# Fitting an antibody to a bacterial DUF4160 protein

The surface this antibody Fv covers on its target, a bacterial DUF4160 domain-containing protein, spans several strands, the loops around them and one side of a helix.

Target sequence: MPTVFRHLGFRFFFYANEGTPREPVHIHVDSAEGEAKFWMQPVIHVAYNDGYSARTLRQLHEIVEANRNRIERAWYDFFGN

Starting design: VH: QVQLVQSGAEVKKPGSSVKVSCKASGGIHGFDTLSWVRQAPGQGLEWMGWILFYPNFANYAQKFQGRVIITADESSNTAYMELNSLKSEDTAVYYCAKKDVGGSPSPPSGHGGSRLIWGQGTMVTVSS VL: DIVLTQTPLSLPVSLGDQASISCRSSQSLLDDEGDNALHWYLQKPGQSPKLLIYKASNRESGVPDRFSGSGSGTDFTLKISRVEAEDLGVYFCSQLRHGGTLTFGAGTKLELK

Backbone model:
């Protein structure tokens, strides 16, 4: 599971074993508190949440927004489009 | 528990517009998505689009692009669907349906983001 | 775009019969968490849809155990082991895999012979 980056005790990563067809561009985030998934398109939004509060989800959304280009580049580099 | 309560039935003339409301009485998390789905008499379900309350973004089915406007007011926990240039083919029951991704999630294998909560439906009749 | 194809579109039964309804997806609904993003609803006349089965095989709370779901990837089945009068109505499969876009099958009407 390639880690894209870490920030404030959160790990932002992809699962390596995407099925066929591959899901739309997304990022997983885990920590001691929980796990969530964000779709990157059409705008960044929560796909699911396991354990995070609404306040933490808003914080995570801001981090994903700030790192959008980094995440999308890492996705296409790892999965080859 | 969240309940979705929709505005009452409407009778409209061709060429007019309708605006249907959907209020979430148990509250809305900004990251919930709310869809509008319609069902013509005797027909199946047809997805029209969805809205995020935060960051307040609407996405539309291609069929409805340019005729439908979906909006939301987070402070009142209410979403709206406005359909313009009504035709008789737009006669249907209009439903709102919400996906709850809140801050109190299920285990990873549970309901997490897979369950829809449905409003009671709003009948819109378009006739001359 | 994901297309869900239900068969049959009409399923006449006698009370007490077994019933089986198929839903085929144009694309795999298996997500990267290992879940099948396929759900089954029952809609009775004049009512909104009610969830029966989520993630292909999990019964929603309050749903009788005569309902079961199976399948993975592209092929899914809903079974009712012994049909009761309260089970009559239209059954829909649905999916939410792709960015919150909802897709529905055309529906299967379960009705008395």
């Amino acid at each position: 599971m390639p880690t894209v980056f870490r920030h404030l005790g959160f790990r932002f990563f992809f699962y390596a074993n995407e099925g066929t067809p591959r899901e739309p561009v997304h990022i997983h985030v885990d920590s001691a508190e929980g796990e969530a998934k964000f779709w990157m398109q059409p705008v960044i939004h929560v796909a699911y949440n396991d354990g995070y509060s609404a306040r933490t989800l808003r914080q995570l959304h801001e981090i994903v927004e700030a790192n959008r280009n980094r995440i999308e580049r890492a996705w296409y580099d790892f999965f080859g489009n | 528990q969240v309940q979705l309560v929709q505005s009452g039935a409407e009778v409209k003339k061709p060429g007019s517009s309708v605006k249907v409301s959907c209020k979430a009485s148990g509250g809305i998390h900004g990251f919930d998505t709310l869809s509008w789905v319609r069902q013509a008499p005797g027909q199946g379900l047809e997805w029209m689009g969805w809205i995020l309350f935060y960051p307040n973004f609407a996405n539309y089915a291609q069929k409805f692009q340019g005729r439908v406007i979906i909006t939301a007011d987070e402070s009142s926990n209410t979403a709206y669907m406005e359909l313009n240039s009504l035709k008789s083919e737009d006669t249907a029951v209009y439903y709102c349906a919400k996906k709850d991704v809140g801050g109190s999630p299920s285990p990873p294998s549970g309901h997490g983001g897979s369950r829809l909560i449905w409003g009671q439906g709003t009948m819109v009749t378009v006739s001359s | 775009d994901i297309v869900l194809t239900q068969t049959p579109l009409s399923l006449p039964v006698s009370l007490g019969d077994q019933a089986s309804i198929s839903c085929r997806s144009s694309q795999s609904l298996l997500d990267d968490e290992g879940d099948n993003a396929l759900h089954w609803y029952l809609q009775k006349p004049g009512q909104s849809p009610k969830l029966l089965i989520y993630k292909a095989s999990n019964r929603e709370s309050g749903v009788p155990d005569r309902f079961s779901g199976s399948g993975s990837g592209t092929d899914f089945t809903l079974k009712i082991s012994r049909v009761e009068a309260e089970d009559l109505g239209v059954y829909f499969c649905s999916q939410l895999r792709h960015g919150g876009t909802l897709t529905f099958g055309a529906g299967t009407k379960l009705e008395l012979k």

All structures and outcomes here come from computer modelling, and none from experiment. Numbering runs sequentially along each chain. Antibody residues carry VH or VL, and unprefixed residues belong to the target.

At the outset, VH lays aromatic side chains against Pro42, His45 and the helix around His61, while CDR-H3 runs beside Asn49. VL covers the loop from Pro21 to Pro24 and nearby strands. The starting design is the current lead until a candidate replaces it.

## The light-chain loops and the rim

What happens with VL Glu33Arg and VL Gly99Gln?

Prediction: The modelled interaction gets stronger, and both edits enter the current lead. VL Glu33 lay against His28 and Tyr48, whereas arginine contacts Tyr15, hydrogen-bonds to Tyr48 and forms a salt bridge with Asp50. VL Gly99 only grazed the target, but glutamine rests on Pro24 and Trp39 and bonds to the Gln41 backbone. Either better-matched charge or added surface could explain the gain.

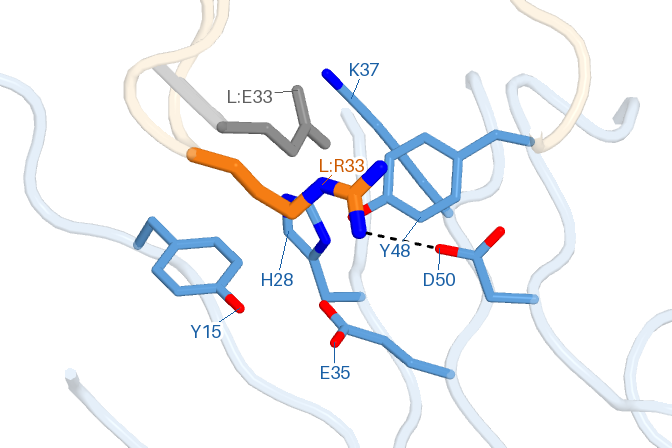
VL Glu33Arg near Tyr15, Tyr48 and Asp50, with the old side chain gray, the new one orange and target residues blue. Throughout, dashed lines are the polar contacts of just the one model drawn; the text follows the consensus of the predictions, so the two can differ.

How do VH Ile28Leu, Pro105Ser and Gly113Arg fare?

Prediction: The candidate ties in silico and is set aside. None of these positions touches the target consistently, before or after.

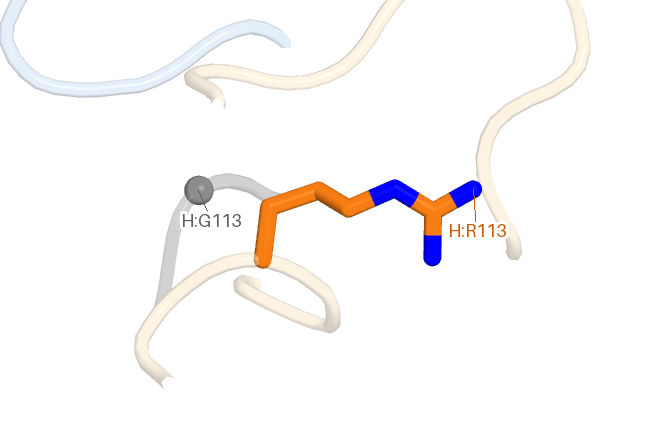
VH Gly113Arg, with no target residue close enough to draw.

## CDR-H1, CDR-H2 and the helix

What about VH Pro55Phe with VL Gln27Met and Leu30Asp?

Prediction: This candidate underperforms in silico and is dropped. VH position 55 moves from Val43 to His61, which VH Tyr54 stops touching, so the rings may compete. VL Met27 keeps the Pro21 contact, while VL Asp30 brings negative charge toward an acidic loop, another possible cost.

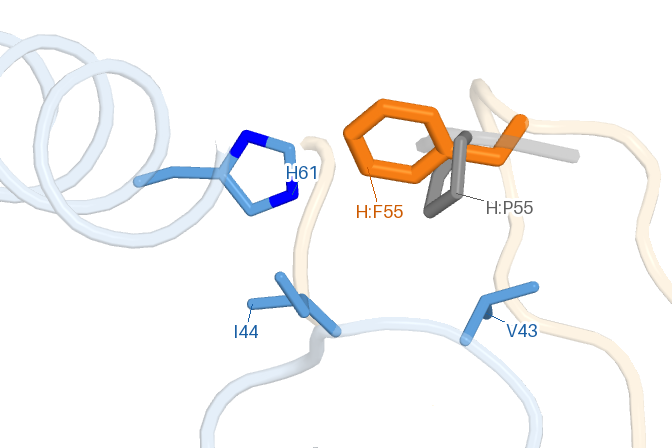
VH Pro55Phe beside Val43, Ile44 and His61.

Do VH Phe31Val and VL Arg97His make a difference?

Prediction: Modelled strength holds level, so the current lead stays. Valine gives up the ring's contacts with Leu57 and Arg58 but gains a backbone hydrogen bond with Val46. Histidine replaces the Glu23 salt bridge with a hydrogen bond and loses the bond to Pro21. Gains and losses may cancel.

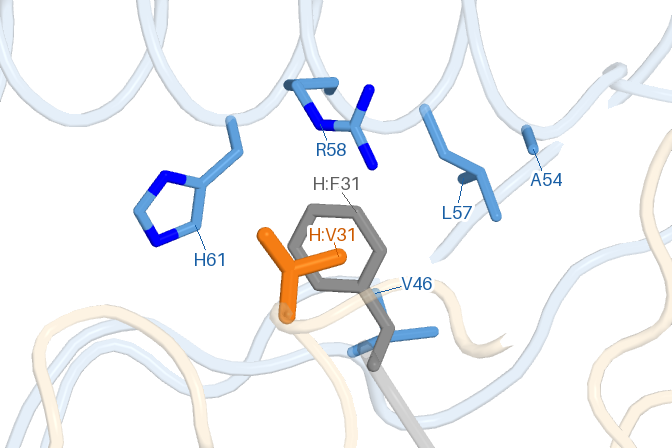
VH Phe31Val among Val46, Leu57, Arg58 and His61.

Where do VH Pro55Trp, VH Ser109Arg and VL Gln99Tyr take us?

Prediction: The modelled interaction gets weaker, and the edits are discarded. Tryptophan extends from Val43 to Ile44 and His61, and tyrosine covers more surface but loses the Gln41 backbone bond. VH Arg109 only skims the target. VH Trp50 loses His45 and VH Phe57 loses Val43, suggesting that the added bulk displaces neighbours.

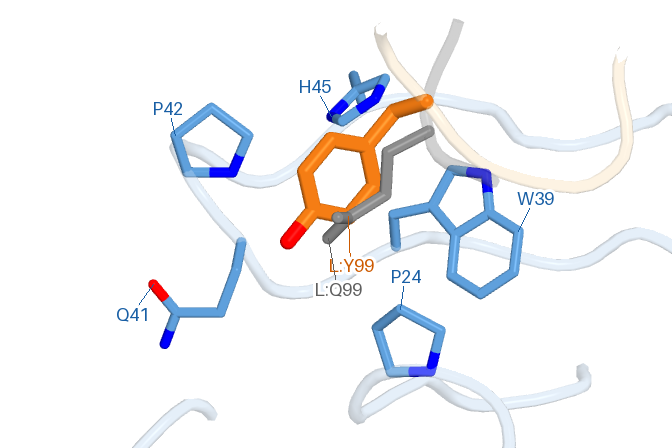
VL Gln99Tyr with Pro24, Trp39, Gln41, Pro42 and His45.

And if we combine VH Leu52Tyr with VH Pro55Lys?

Prediction: The pair outperforms in silico and joins the current lead. Tyrosine keeps leucine's His45 contact and reaches on to hydrogen-bond with His61. Lysine retains Val43, touches His61 and forms a salt bridge with Glu65. A flexible, positive side chain may suit this spot better than a ring, though the two edits cannot be separated.

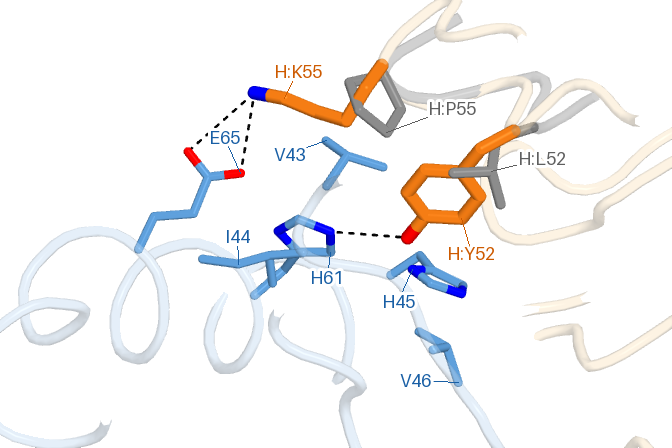
VH Leu52Tyr and Pro55Lys near Val43, His45, His61 and Glu65.

## CDR-H3 and the strand edge

What follows from VH His29Phe, Val101Ile and Pro105Ser?

Prediction: The modelled interaction strengthens, making this the current lead. VH Ile101 sits on Val46 as valine did, and now pairs backbone to backbone with Asn49. VH Gly103 also pairs with Asn49, and VH Ser104 with the target's Tyr52. Neither VH Phe29 nor VH Ser105 makes steady contact. The loop may fit the strand edge better, but no single edit can claim that.

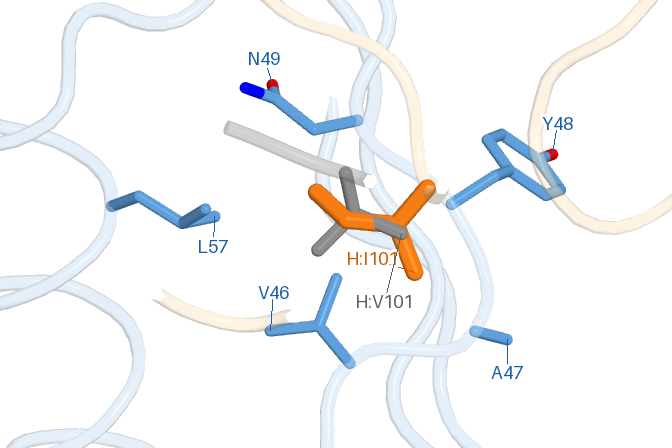
VH Val101Ile alongside Val46, Tyr48 and Asn49.

How about VH Gly113His and VL Gln27Leu?

Prediction: Little changes in silico, and neither is kept. Histidine rests on Tyr48, which glycine only brushed, and leucine meets Pro21 as glutamine did.

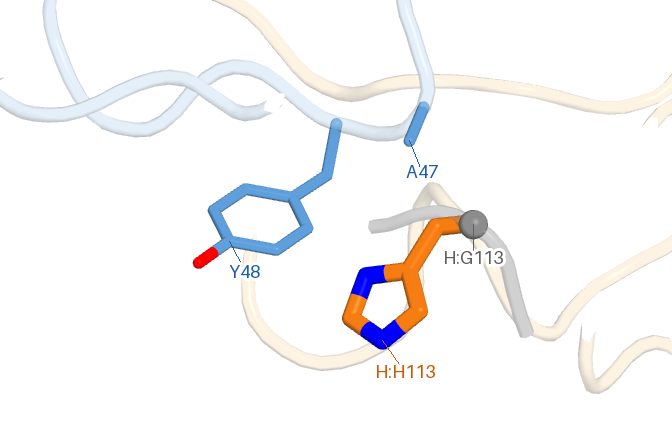
VH Gly113His next to Ala47 and Tyr48.

## Around Glu23, Pro24 and Tyr48

What do VH Gly113Arg, VL Glu60Ala and VL His98Asn bring?

Prediction: The candidate matches the current lead in silico without replacing it. VH Arg113 and VL Ala60 make no steady contact, and asparagine takes over histidine's place on Pro24.

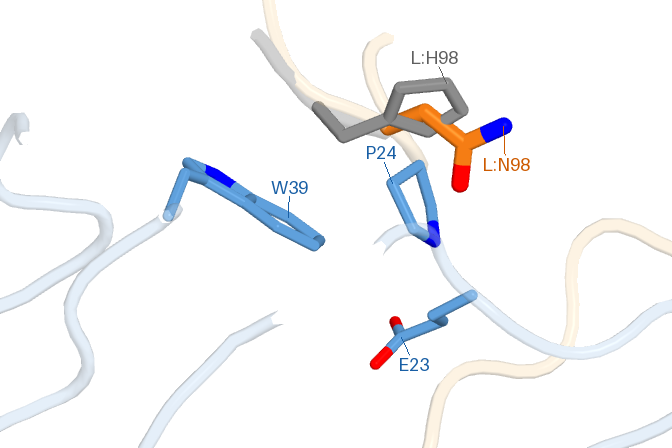
VL His98Asn near Glu23, Pro24 and Trp39.

Suppose VH Gly113Arg comes with VH Leu34Val?

Prediction: Modelled strength is about the same, and we keep the current lead. Neither new side chain settles on the target. VL Arg97 loses its Glu23 salt bridge at no apparent net cost.

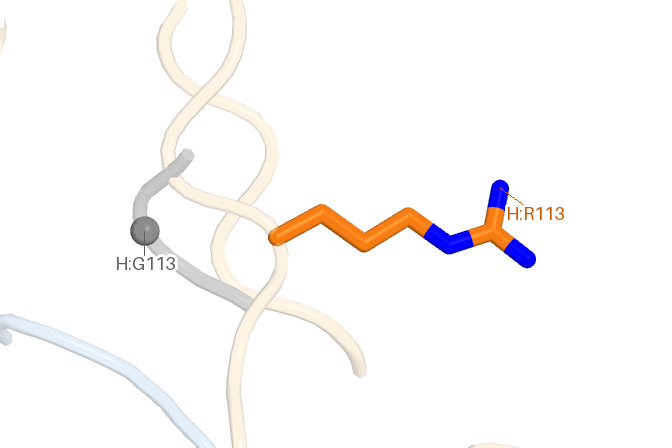
VH Gly113Arg with the old binder laid onto the new pose and no target residue near enough to draw.

What of VH Gly113Arg and VL His98Asn alone?

Prediction: They draw level in silico and are left behind. Arginine only grazes Tyr48, and asparagine again covers Pro24, a contact that seems not to need a ring.

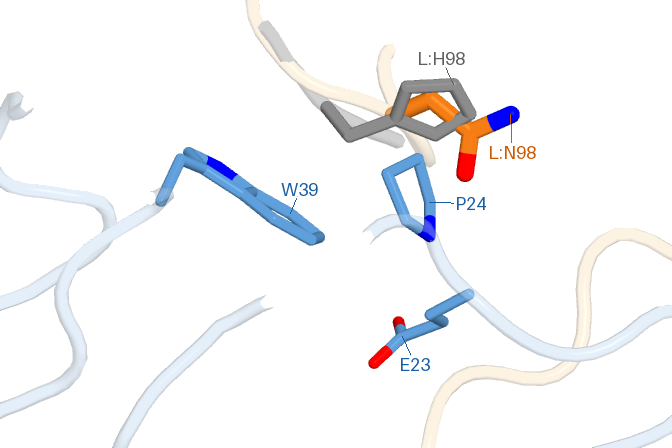
VL His98Asn beside Glu23, Pro24 and Trp39.

How does VH Gly113Arg do with VL Arg97Leu?

Prediction: The modelled interaction is essentially unchanged, as is the current lead. VH Arg113 now reaches Tyr48 and forms a salt bridge with Asp50, while leucine forfeits the bonds to Pro21 and Glu23. One may offset the other.

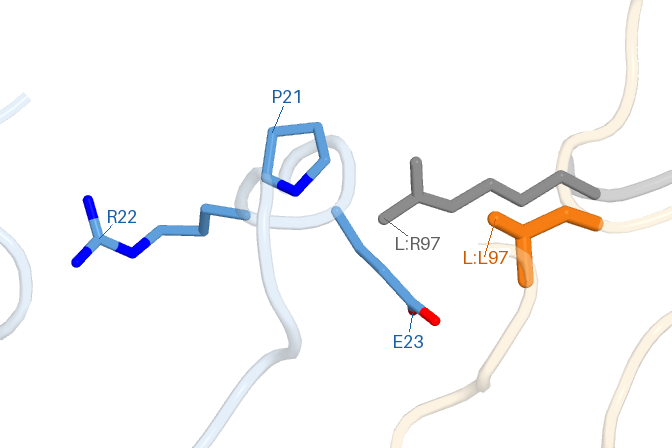
VL Arg97Leu by Pro21, Arg22 and Glu23.

What comes of VL Leu30His and Gln99Leu?

Prediction: Another tie in silico leaves the current lead in place. Histidine just brushes Gly19. Leucine keeps Pro24 but loses Trp39, His45 and the Gln41 bond, and the contacts do not explain why this costs so little.

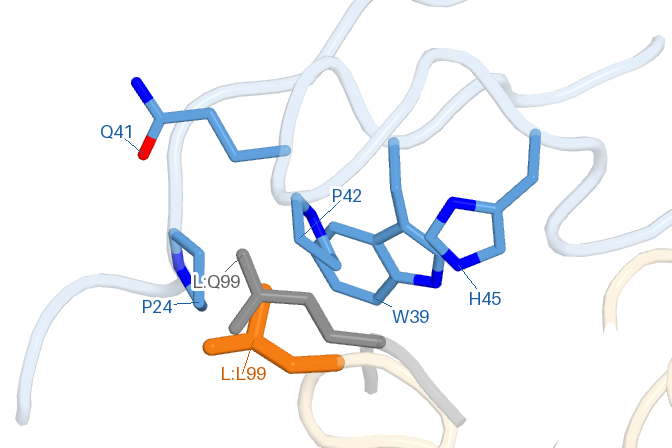
VL Gln99Leu with Pro24, Trp39, Gln41 and His45.

## The heavy-chain aromatics and their neighbours

What is the effect of VH Phe31Tyr, VH Phe57Tyr and VL Arg97Glu?

Prediction: The modelled interaction weakens, so none carries forward. Both tyrosines keep the phenylalanines' contacts. Glutamate loses Pro21 and Glu23, plausibly through charge repulsion, which would explain why histidine and leucine were tolerated here. CDR-H3 also loses backbone pairing with Asn49, so the cause is uncertain.

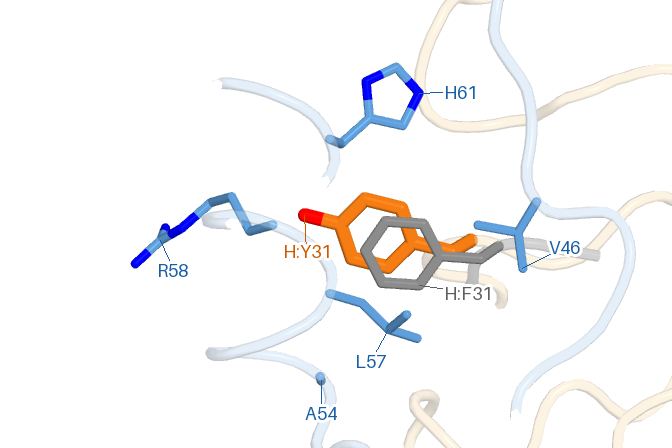
VH Phe31Tyr among Val46, Leu57, Arg58 and His61.

How do VH Gly102Leu, VH Gly113Arg and VL His98Asn compare?

Prediction: They perform much like the current lead in silico and are not adopted. Leucine reaches Ala54, arginine pairs with Asp50, and asparagine stays on Pro24. These new contacts may compensate for CDR-H3 losing its backbone pairing with Asn49 and Tyr52.

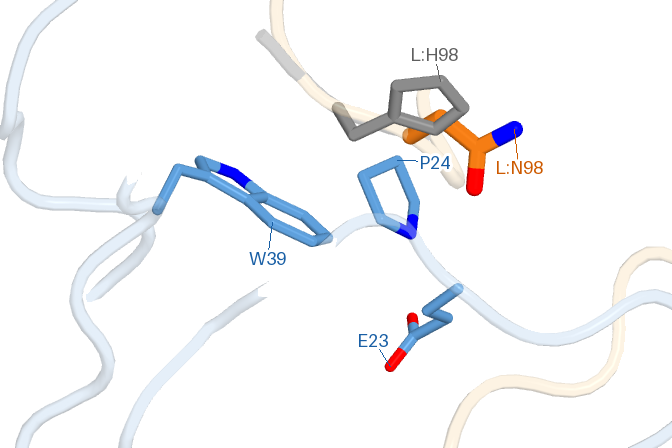
VL His98Asn close to Glu23, Pro24 and Trp39.

What happens with VH Tyr54Gln and Phe57Leu?

Prediction: The candidate underperforms in silico and is dropped. Glutamine leaves Arg58 and only skims His61, while leucine holds Pro42 but loses Val43. VH Tyr52 and VH Lys55 also stop packing against His61, suggesting that the rings help seat the whole loop.

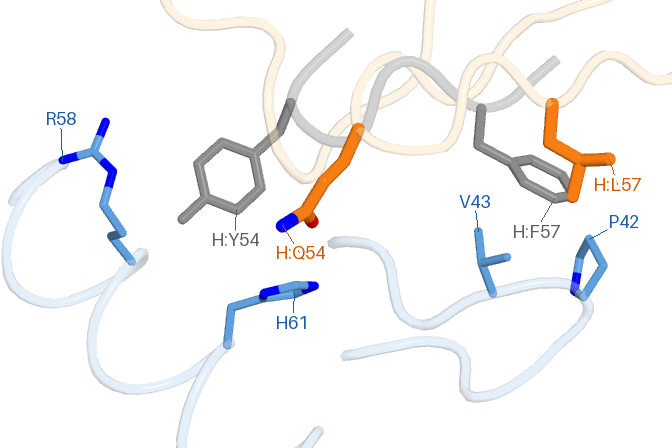
VH Tyr54Gln and Phe57Leu near Pro42, Val43, Arg58 and His61.

## What this surface wants

The best design carries VL Glu33Arg and Gly99Gln with VH His29Phe, Leu52Tyr, Pro55Lys, Val101Ile and Pro105Ser. It far outperforms the start in silico, with a confidently modelled interface.

Final design: VH: QVQLVQSGAEVKKPGSSVKVSCKASGGIFGFDTLSWVRQAPGQGLEWMGWIYFYKNFANYAQKFQGRVIITADESSNTAYMELNSLKSEDTAVYYCAKKDIGGSSSPPSGHGGSRLIWGQGTMVTVSS VL: DIVLTQTPLSLPVSLGDQASISCRSSQSLLDDRGDNALHWYLQKPGQSPKLLIYKASNRESGVPDRFSGSGSGTDFTLKISRVEAEDLGVYFCSQLRHQGTLTFGAGTKLELK

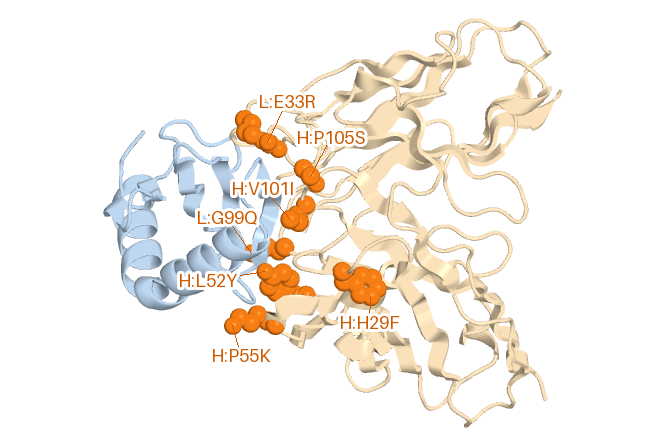
The whole final complex, with the target pale blue, the binder pale orange and side chains that differ from the start as orange spheres.

The predictions favor aromatics at VH 50, 52, 54 and 57, covering Pro42, Val43, His45, Arg58 and His61, with VH Tyr52 hydrogen-bonding to His61 and VH Lys55 pairing with Glu65. They favor hydrophobic residues at VH 31 and 101 over Val46, and a CDR-H3 backbone that pairs with Asn49 and Tyr52.

On VL, they favor Arg33 against Tyr48, although its Asp50 salt bridge is absent from the final model, and a medium-sized side chain at VL 99 over Pro24. VL Asp32, never edited, bonds with His26, His28 and Lys37. VL 27, VL 98 and VH 113 appear tolerant.

The predictions discourage large rings at VH 55, shrinking VH 54 and 57 together, and new acidic side chains near Glu23, though each warning rests on candidates with several edits.